# Varying a minibinder against bacterial lumazine synthase

The target is bacterial 6,7-dimethyl-8-ribityllumazine synthase: MSEYRPEEGSFNTGKVRIAVIAARWNAEITDGLVEGAVRAFARHNIAGDAVDVFRVPGAFELPLASQRAARTGRYDAVVALGCVIRGDTPHFDYVCSETTRGIGHVSLTEDLPVAFGLLTTDNLQQSLDRSGDSHENKGEEAALTILELLTVFKQIQGAD

The starting binder has 64 residues: MSKEEIVRRAREFARENGLRSEIKIRLEPEAPDEYTVYVIKWEGDKLQVVFMFRAKDGKLRRIN

Predicted starting complex, target first:
Amino acid sequence: MSEYRPEEGSFNTGKVRIAVIAARWNAEITDGLVEGAVRAFARHNIAGDAVDVFRVPGAFELPLASQRAARTGRYDAVVALGCVIRGDTPHFDYVCSETTRGIGHVSLTEDLPVAFGLLTTDNLQQSLDRSGDSHENKGEEAALTILELLTVFKQIQGAD
Amino acid sequence: MSKEEIVRRAREFARENGLRSEIKIRLEPEAPDEYTVYVIKWEGDKLQVVFMFRAKDGKLRRIN
């Protein structure tokens, strides 16, 4: 039994709004990532109307969409979700590295947490294993990362 | 209680509480024979968890 998950309910984020930016490429997988993120938010009382979901064509578009969301001033965090499977494109390594780099750049430049929920796998089954109904879901992991980070930020700022 | 029975009960609860829209039931294992059960309303690009349950010991307890 994993008691750790219920203890995660100690996250102290206050009232927040979240943008989830999800790629359409590999939609079966990325839909699962979105579901994982939203489930995790719901467990921690972040209601569905506090979470906006936006779609972009593929993982390469995640950084700019995240930046646009950040610049609206409406969101306290962004969750970027995508899936690139080796063989989907001859540019696999470039897509993965540039997306990773871009997300990090946006987060620091906009001074806003952007969780990185990009599956980069060798085959479809690896992606399915991390986008399903278990706590192995990468989208859930990304959402929990955001909740923990927002809690830590409040502690850093002295606002409990 | 089987996963199929959990799904059936959660779907019945949703129907009895007026939820007629397209819904999906997801079971997230927490431990052997223990699940967090989500009733998800998925309309276009909008996704909302409407009901959550803990399924344990043959019981389905609403947690939201």

The site centres on a helical stretch of the target, where Val38 and Ala42 offer nonpolar surface among the charged Glu35, Arg39 and Arg43. Nearby lie a target loop carrying Asp133, Ser134 and His135, and a segment running from Gly48 and Asp49 into a strand containing Asp52 and Val53.

The binder presents three strands. Arg26 and Glu28 on the first form salt bridges, while Tyr38, Ile40 and Trp42 on the second and Leu47, Val49 and Met52 on the third cover the target helix.

All structures and outcomes here are computed, by evaluating the interfaces of predicted complexes, rather than measured. Each mutant is built from, and compared with, the incumbent, meaning the best design so far. Mutations are always in the binder.

## Lysine 24 to arginine, glutamate 34 to isoleucine, tyrosine 38 to arginine

This mutant is predicted to be strongly deleterious, and cannot be placed reliably on the target. Of the original residues, only Tyr38 makes substantial contact, lying against target Arg39 and Arg43. Another arginine there plausibly brings repulsion, though its effect is not isolated.

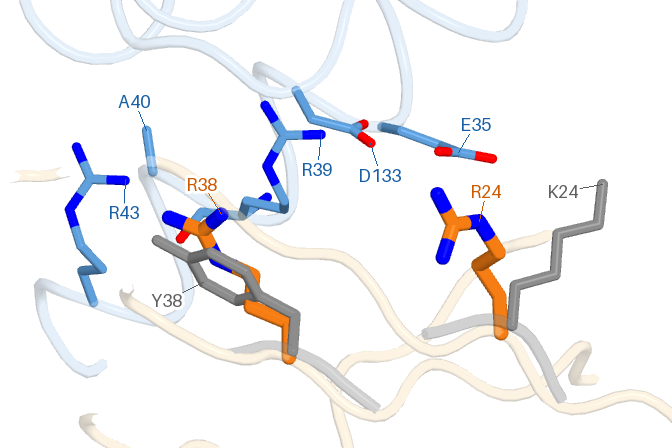
Lysine 24 and tyrosine 38 to arginine, overlaid on the incumbent's pose near target Glu35, Arg39 and Arg43, with old side chains gray, new ones orange and target residues blue. In every panel, a dashed line is a polar contact in that particular model; the text counts only contacts that most of the models share.

## Arginine 26 to methionine, glutamate 28 to methionine, tyrosine 38 to arginine

A large loss is predicted, with no dependable binding geometry. In the incumbent, binder Arg26 pairs with target Glu35 and Asp133, and binder Glu28 with target Arg39 and Arg43. Methionines cannot form these salt bridges, but the arginine at binder position 38 could also be responsible.

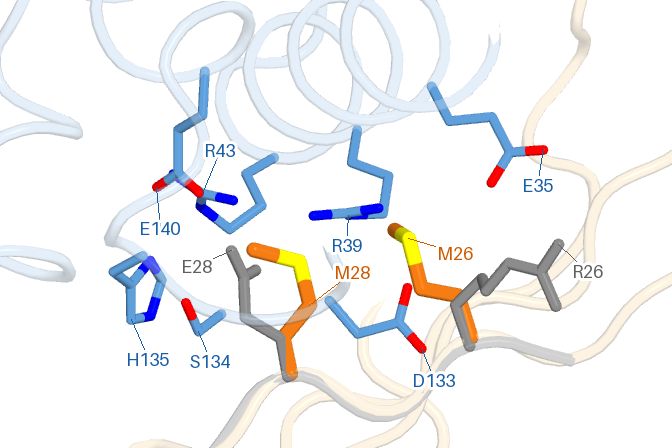
Glutamate 28 and arginine 26 to methionine, overlaid near target Glu35, Arg39, Arg43 and Asp133.

## Arginine 26 to lysine, glutamate 28 to glutamine, tyrosine 38 to glutamine

Predicted affinity is much lower, and the binder's placement is uncertain. Lysine preserves the positive charge, but the glutamines remove an acid and an aromatic ring that both face target Arg39 and Arg43. Staying polar is apparently insufficient in this combination.

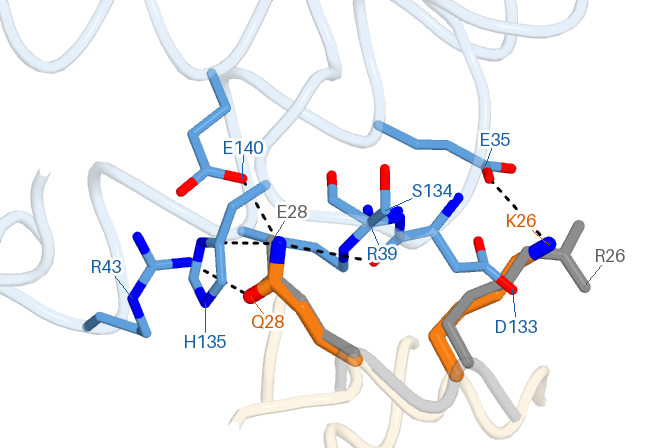
Glutamate 28 to glutamine and arginine 26 to lysine, near target Glu35, Arg39, Arg43 and Asp133.

## Glutamate 28 to histidine, aspartate 45 to glutamine, glutamine 48 to leucine

Together these are predicted to be neutral, so the incumbent stays. Binder His28 rests against target Ser134 without either salt bridge, and binder Glu30 loses target His135. Meanwhile, binder Leu48, Trp42 and Lys46 engage target Gly48, Val53 and the Asp49 backbone, respectively. Gains in one region may offset losses in the other.

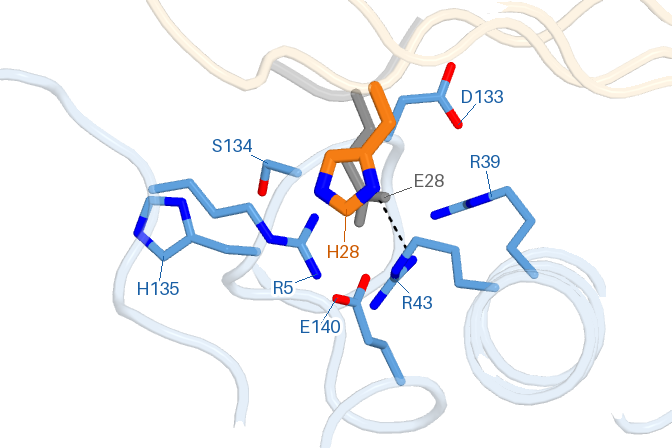
Glutamate 28 to histidine, with target Arg39, Arg43, Ser134 and His135.

## Methionine 52 to serine

This single mutation is predicted to be severely damaging, leaving no trustworthy model of the complex. Binder Met52 reaches from the third strand to target Ala42 and Arg43. Serine is probably too short and polar to cover that patch.

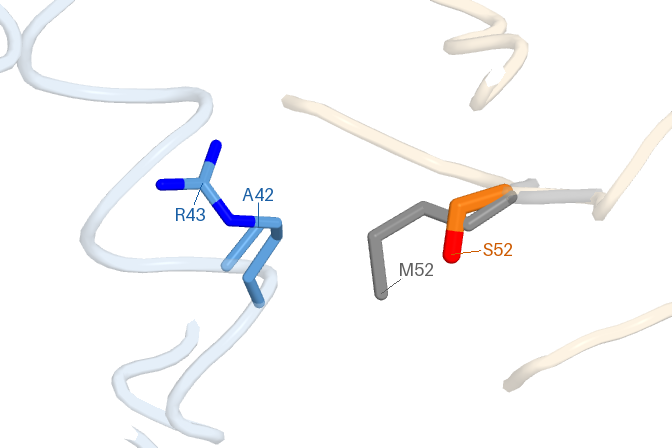
Methionine 52 to serine, overlaid beside target Ala42 and Arg43.

## Arginine 26 to glutamate, valine 49 to phenylalanine, methionine 52 to serine

The predicted loss is large, and the docking unresolved. Binder Glu26 would face the acidic target Glu35 and Asp133, while phenylalanine might crowd target Arg39 and Ala42, where valine fits. Neither explanation is established, since the serine alone already gives a large loss.

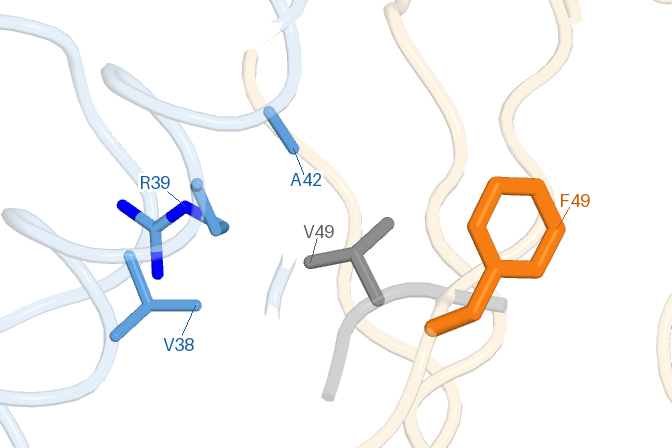
Valine 49 to phenylalanine, overlaid near target Val38, Arg39 and Ala42.

## Glutamate 28 to aspartate, tyrosine 38 to tryptophan, isoleucine 40 to lysine

This combination is predicted to be highly deleterious, and no reliable arrangement emerges. All three original residues touch target Arg39. A shorter acid, a larger ring and a new positive charge could each disturb the fit around that arginine.

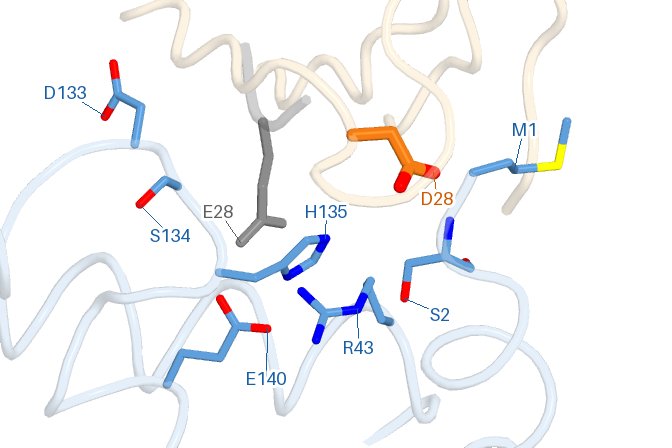
Glutamate 28 to aspartate, overlaid near target Arg43, Asp133, Ser134 and His135.

## Tyrosine 38 to glutamate

Predicted affinity falls sharply, and the model cannot position the binder with confidence. An acid might seem a natural partner for target Arg39 and Arg43, but tyrosine offers both a broad packing surface and also hydrogen-bonds to the latter. Complementary charge apparently cannot replace that fit.

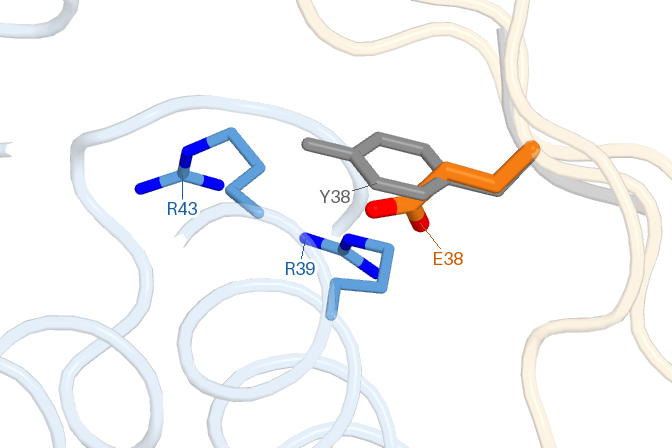
Tyrosine 38 to glutamate, overlaid beside target Arg39 and Arg43.

## Leucine 27 to valine

The mutation is predicted to be deleterious, with an uncertain binding mode. Binder Leu27, on the first strand, only grazes target Asp133, so its contacts do not explain the loss.

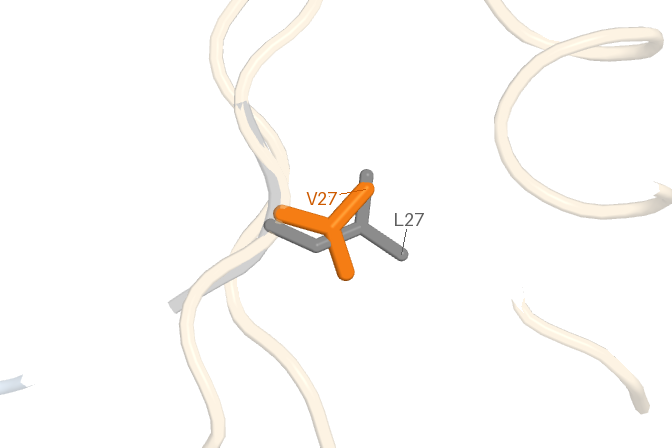
Leucine 27 to valine, overlaid on the incumbent's pose, with no target residue close enough to draw.

## Lysine 56 to valine

This change is predicted to be tolerated, but brings no gain and is not kept. Neither side chain makes a lasting target contact from this third-strand position, which fits the neutral result.

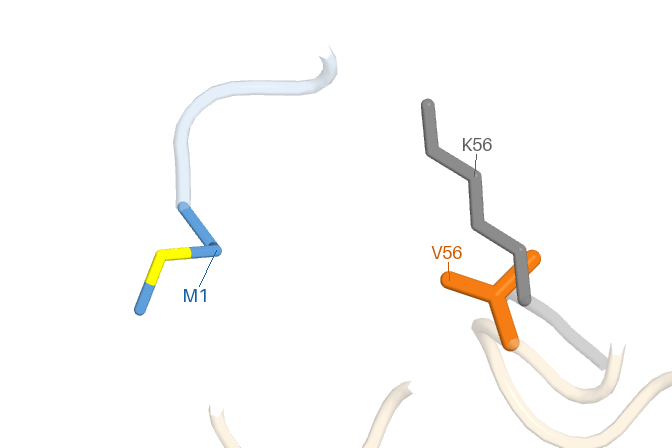
Lysine 56 to valine, with target Met1.

## Aspartate 45 to asparagine

A large predicted gain makes this mutant the incumbent. Binder Asp45, in a loop, has no stable partner, whereas Asn45 forms a backbone-to-backbone hydrogen bond with target Val53. Binder Trp42 also meets that valine, and binder Lys46 reaches target Gly48 and the Asp49 backbone, although binder Val49 loses target Arg39.

Because the new bond at position 45 uses the backbone, the side chain probably acts indirectly. Removing its negative charge may let the loop approach the acidic target Asp49 and Asp52.

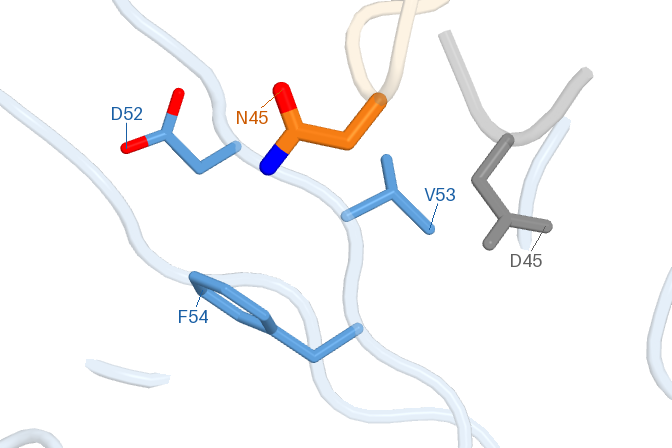
Aspartate 45 to asparagine, with the old binder overlaid on the new pose, near target Asp52, Val53 and Phe54.

## Glutamine 48 to leucine

This mutation is predicted to be beneficial and is carried forward. Binder Gln48, on the third strand, hydrogen-bonds to target Asp49 and the Gly48 backbone. Leucine gives up both bonds but still lies against the glycine, which binder Lys46 now leaves. Exposed hydrogen bonds compete with water, so nonpolar cover may be worth more here.

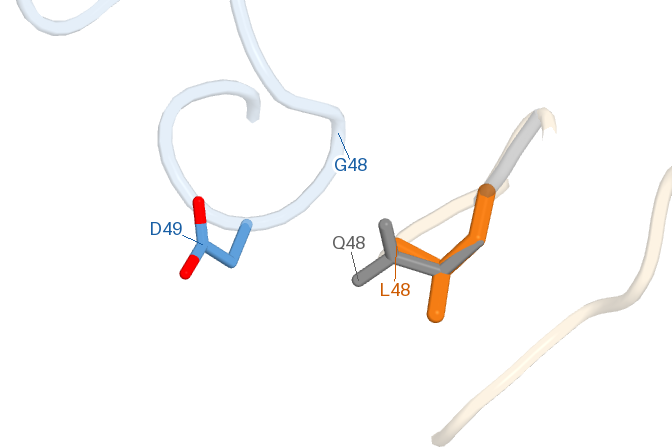
Glutamine 48 to leucine, beside target Gly48 and Asp49.

## Leucine 47 to tyrosine

Here predicted affinity is far lower. Tyrosine keeps leucine's contacts with target Glu35 and Val38 and adds a hydrogen bond to the glutamate, while binder Lys24 and Arg26 gain salt bridges. However, binder Ile40 loses target Glu35, and binder Trp42 loses target Val34. The bulky ring may disrupt neighbouring packing that matters more than the added polar contacts.

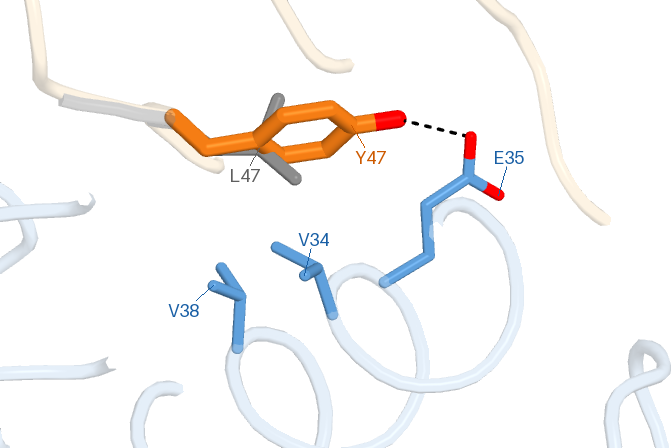
Leucine 47 to tyrosine, with target Val34, Glu35 and Val38.

## Arginine 26 to lysine, glutamate 28 to aspartate, leucine 48 to phenylalanine

The result is a predicted loss. Binder Lys26 pairs with target Glu35 and Asp133, binder Asp28 retains the bridges to both target arginines, and binder Phe48 covers target Gly48 and Asp49. The shorter acid now sits near the like charge of target Asp133, a possible cost, but these largely preserved contacts give no clear explanation.

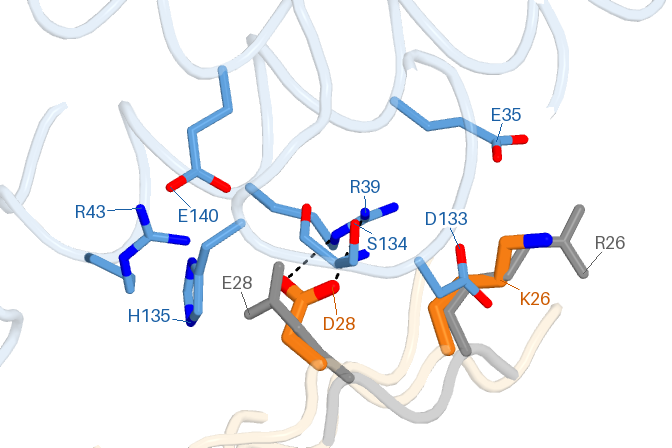
Glutamate 28 to aspartate and arginine 26 to lysine, near target Glu35, Arg39, Arg43 and Asp133.

## Leucine 27 to isoleucine, glutamate 30 to aspartate, leucine 47 to arginine

These mutations are predicted to be very damaging, and yield no credible placement. Arginine puts a charge where binder Leu47 covers target Val38, and nearby target Glu35 may not compensate. Shortening binder Glu30 could also break its hydrogen bond to target His135.

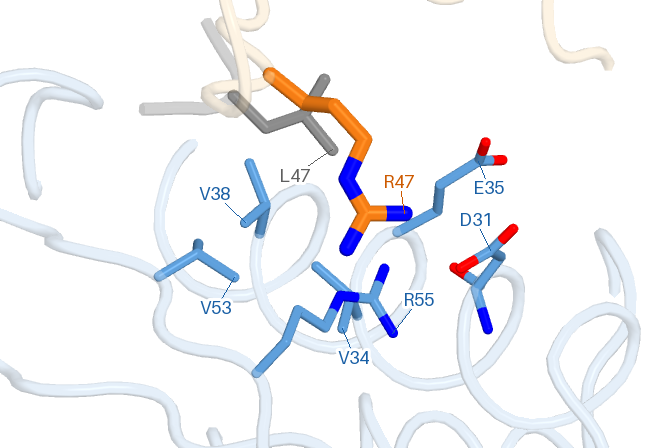
Leucine 47 to arginine, overlaid near target Val34, Glu35 and Val38.

## Asparagine 45 to valine, lysine 46 to aspartate, valine 49 to aspartate

A steep loss is predicted, with the complex poorly defined. In the incumbent, binder Asn45 rests against target Asp52 and binder Lys46 forms a salt bridge with it, so an aspartate at 46 would probably be repelled. Binder Asp49 would also put a charge against nonpolar target Ala42. The contributions cannot be separated.

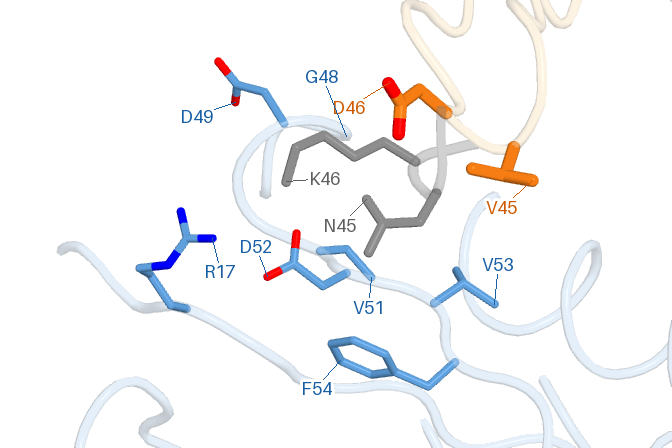
Lysine 46 to aspartate and asparagine 45 to valine, overlaid near target Arg17, Asp49, Asp52 and Val53.

## Isoleucine 40 to histidine, leucine 47 to methionine, methionine 52 to tyrosine

This mutant is predicted to be strongly deleterious, and its orientation on the target is unclear. The original side chains together cover target Glu35, Val38, Ala42 and Arg43. Reshaping all three, two with more polar rings, likely spoils the fit along the helix.

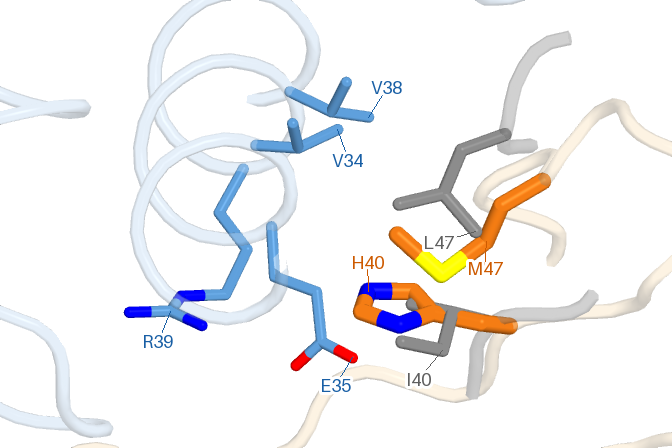
Leucine 47 to methionine and isoleucine 40 to histidine, overlaid near target Val34, Glu35, Val38 and Arg39.

## Asparagine 45 to aspartate

Restoring aspartate lowers predicted affinity, so asparagine stays. The backbone bond to target Val53 disappears, as do the bond from binder Lys46 to the target Asp49 backbone and the contact of binder Ile40 with target Glu35. Polar contacts gained on the binder's first strand do not make up the difference, supporting the inference that an acid suits this loop poorly.

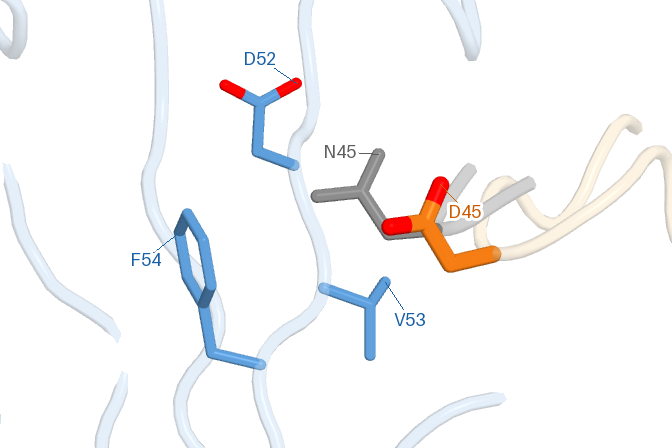
Asparagine 45 to aspartate, with target Asp52, Val53 and Phe54.

## Leucine 19 to isoleucine, glutamate 28 to isoleucine, isoleucine 40 to leucine

The combination is predicted to be advantageous and becomes the incumbent. Binder Ile28 gives up the salt bridges to target Arg39 and Arg43, but nestles against target Arg39, Asp133, Ser134 and His135. It also removes a negative charge near target Glu140, which may help repay the lost bridges. Binder Leu40 only brushes target Glu35 and Val38, and binder loop position 19 has no persistent contact before or after. Position 28 is a plausible contributor, but none of the three mutations is tested alone.

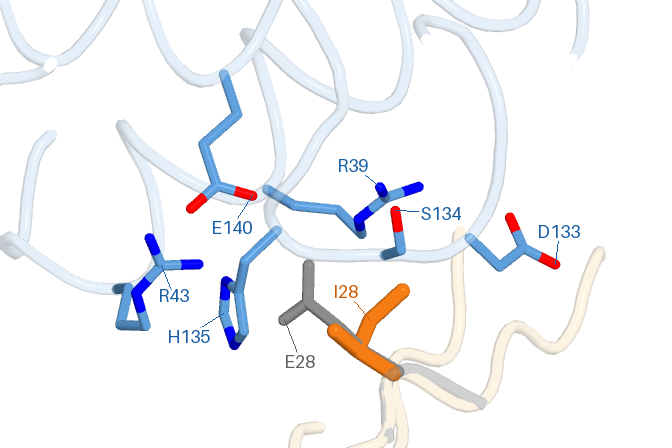
Glutamate 28 to isoleucine, with target Arg39, Arg43, Asp133, Ser134, His135 and Glu140.

## The resulting design

The best design overall carries Ile19, Ile28, Leu40, Asn45 and Leu48, and has much higher predicted affinity than the start, with a confidently modelled interface.

Its sequence is: MSKEEIVRRAREFARENGIRSEIKIRLIPEAPDEYTVYVLKWEGNKLLVVFMFRAKDGKLRRIN

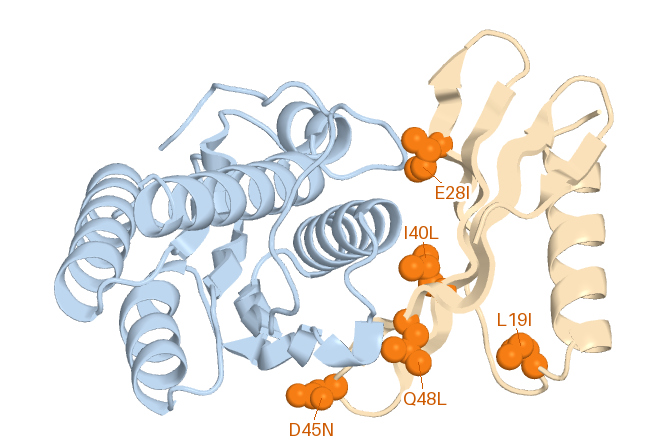
The whole final complex, with the target pale blue, the binder pale orange and side chains that differ from the start as orange spheres.

## What this target wants from a binder

Along the target helix, the predictions favor closely fitted aromatic and nonpolar side chains. Single mutations support binder Tyr38 against target Arg39 and Arg43, binder Met52 against target Ala42 and Arg43, and binder Leu47 against target Glu35 and Val38. Binder Trp42 and Val49 extend this surface.

Near the target strand, they favor uncharged Asn45 in the binder loop, its backbone bonded to target Val53, and binder Leu48 over target Gly48. Binder Lys46 supplies a positive partner for target Asp52.

On the binder's first strand, Arg26 pairs with target Glu35 and binder Glu30 hydrogen-bonds to target His135, though neither is varied alone. Position 28 need not be charged, since isoleucine serves in the best combination.

The predictions argue against an acid at binder position 38 or 45, a small polar residue at 52, a bulky tyrosine at 47 and valine at 27. Overall, they favor preserving snug packing and the backbone bond over adding salt bridges or side-chain hydrogen bonds.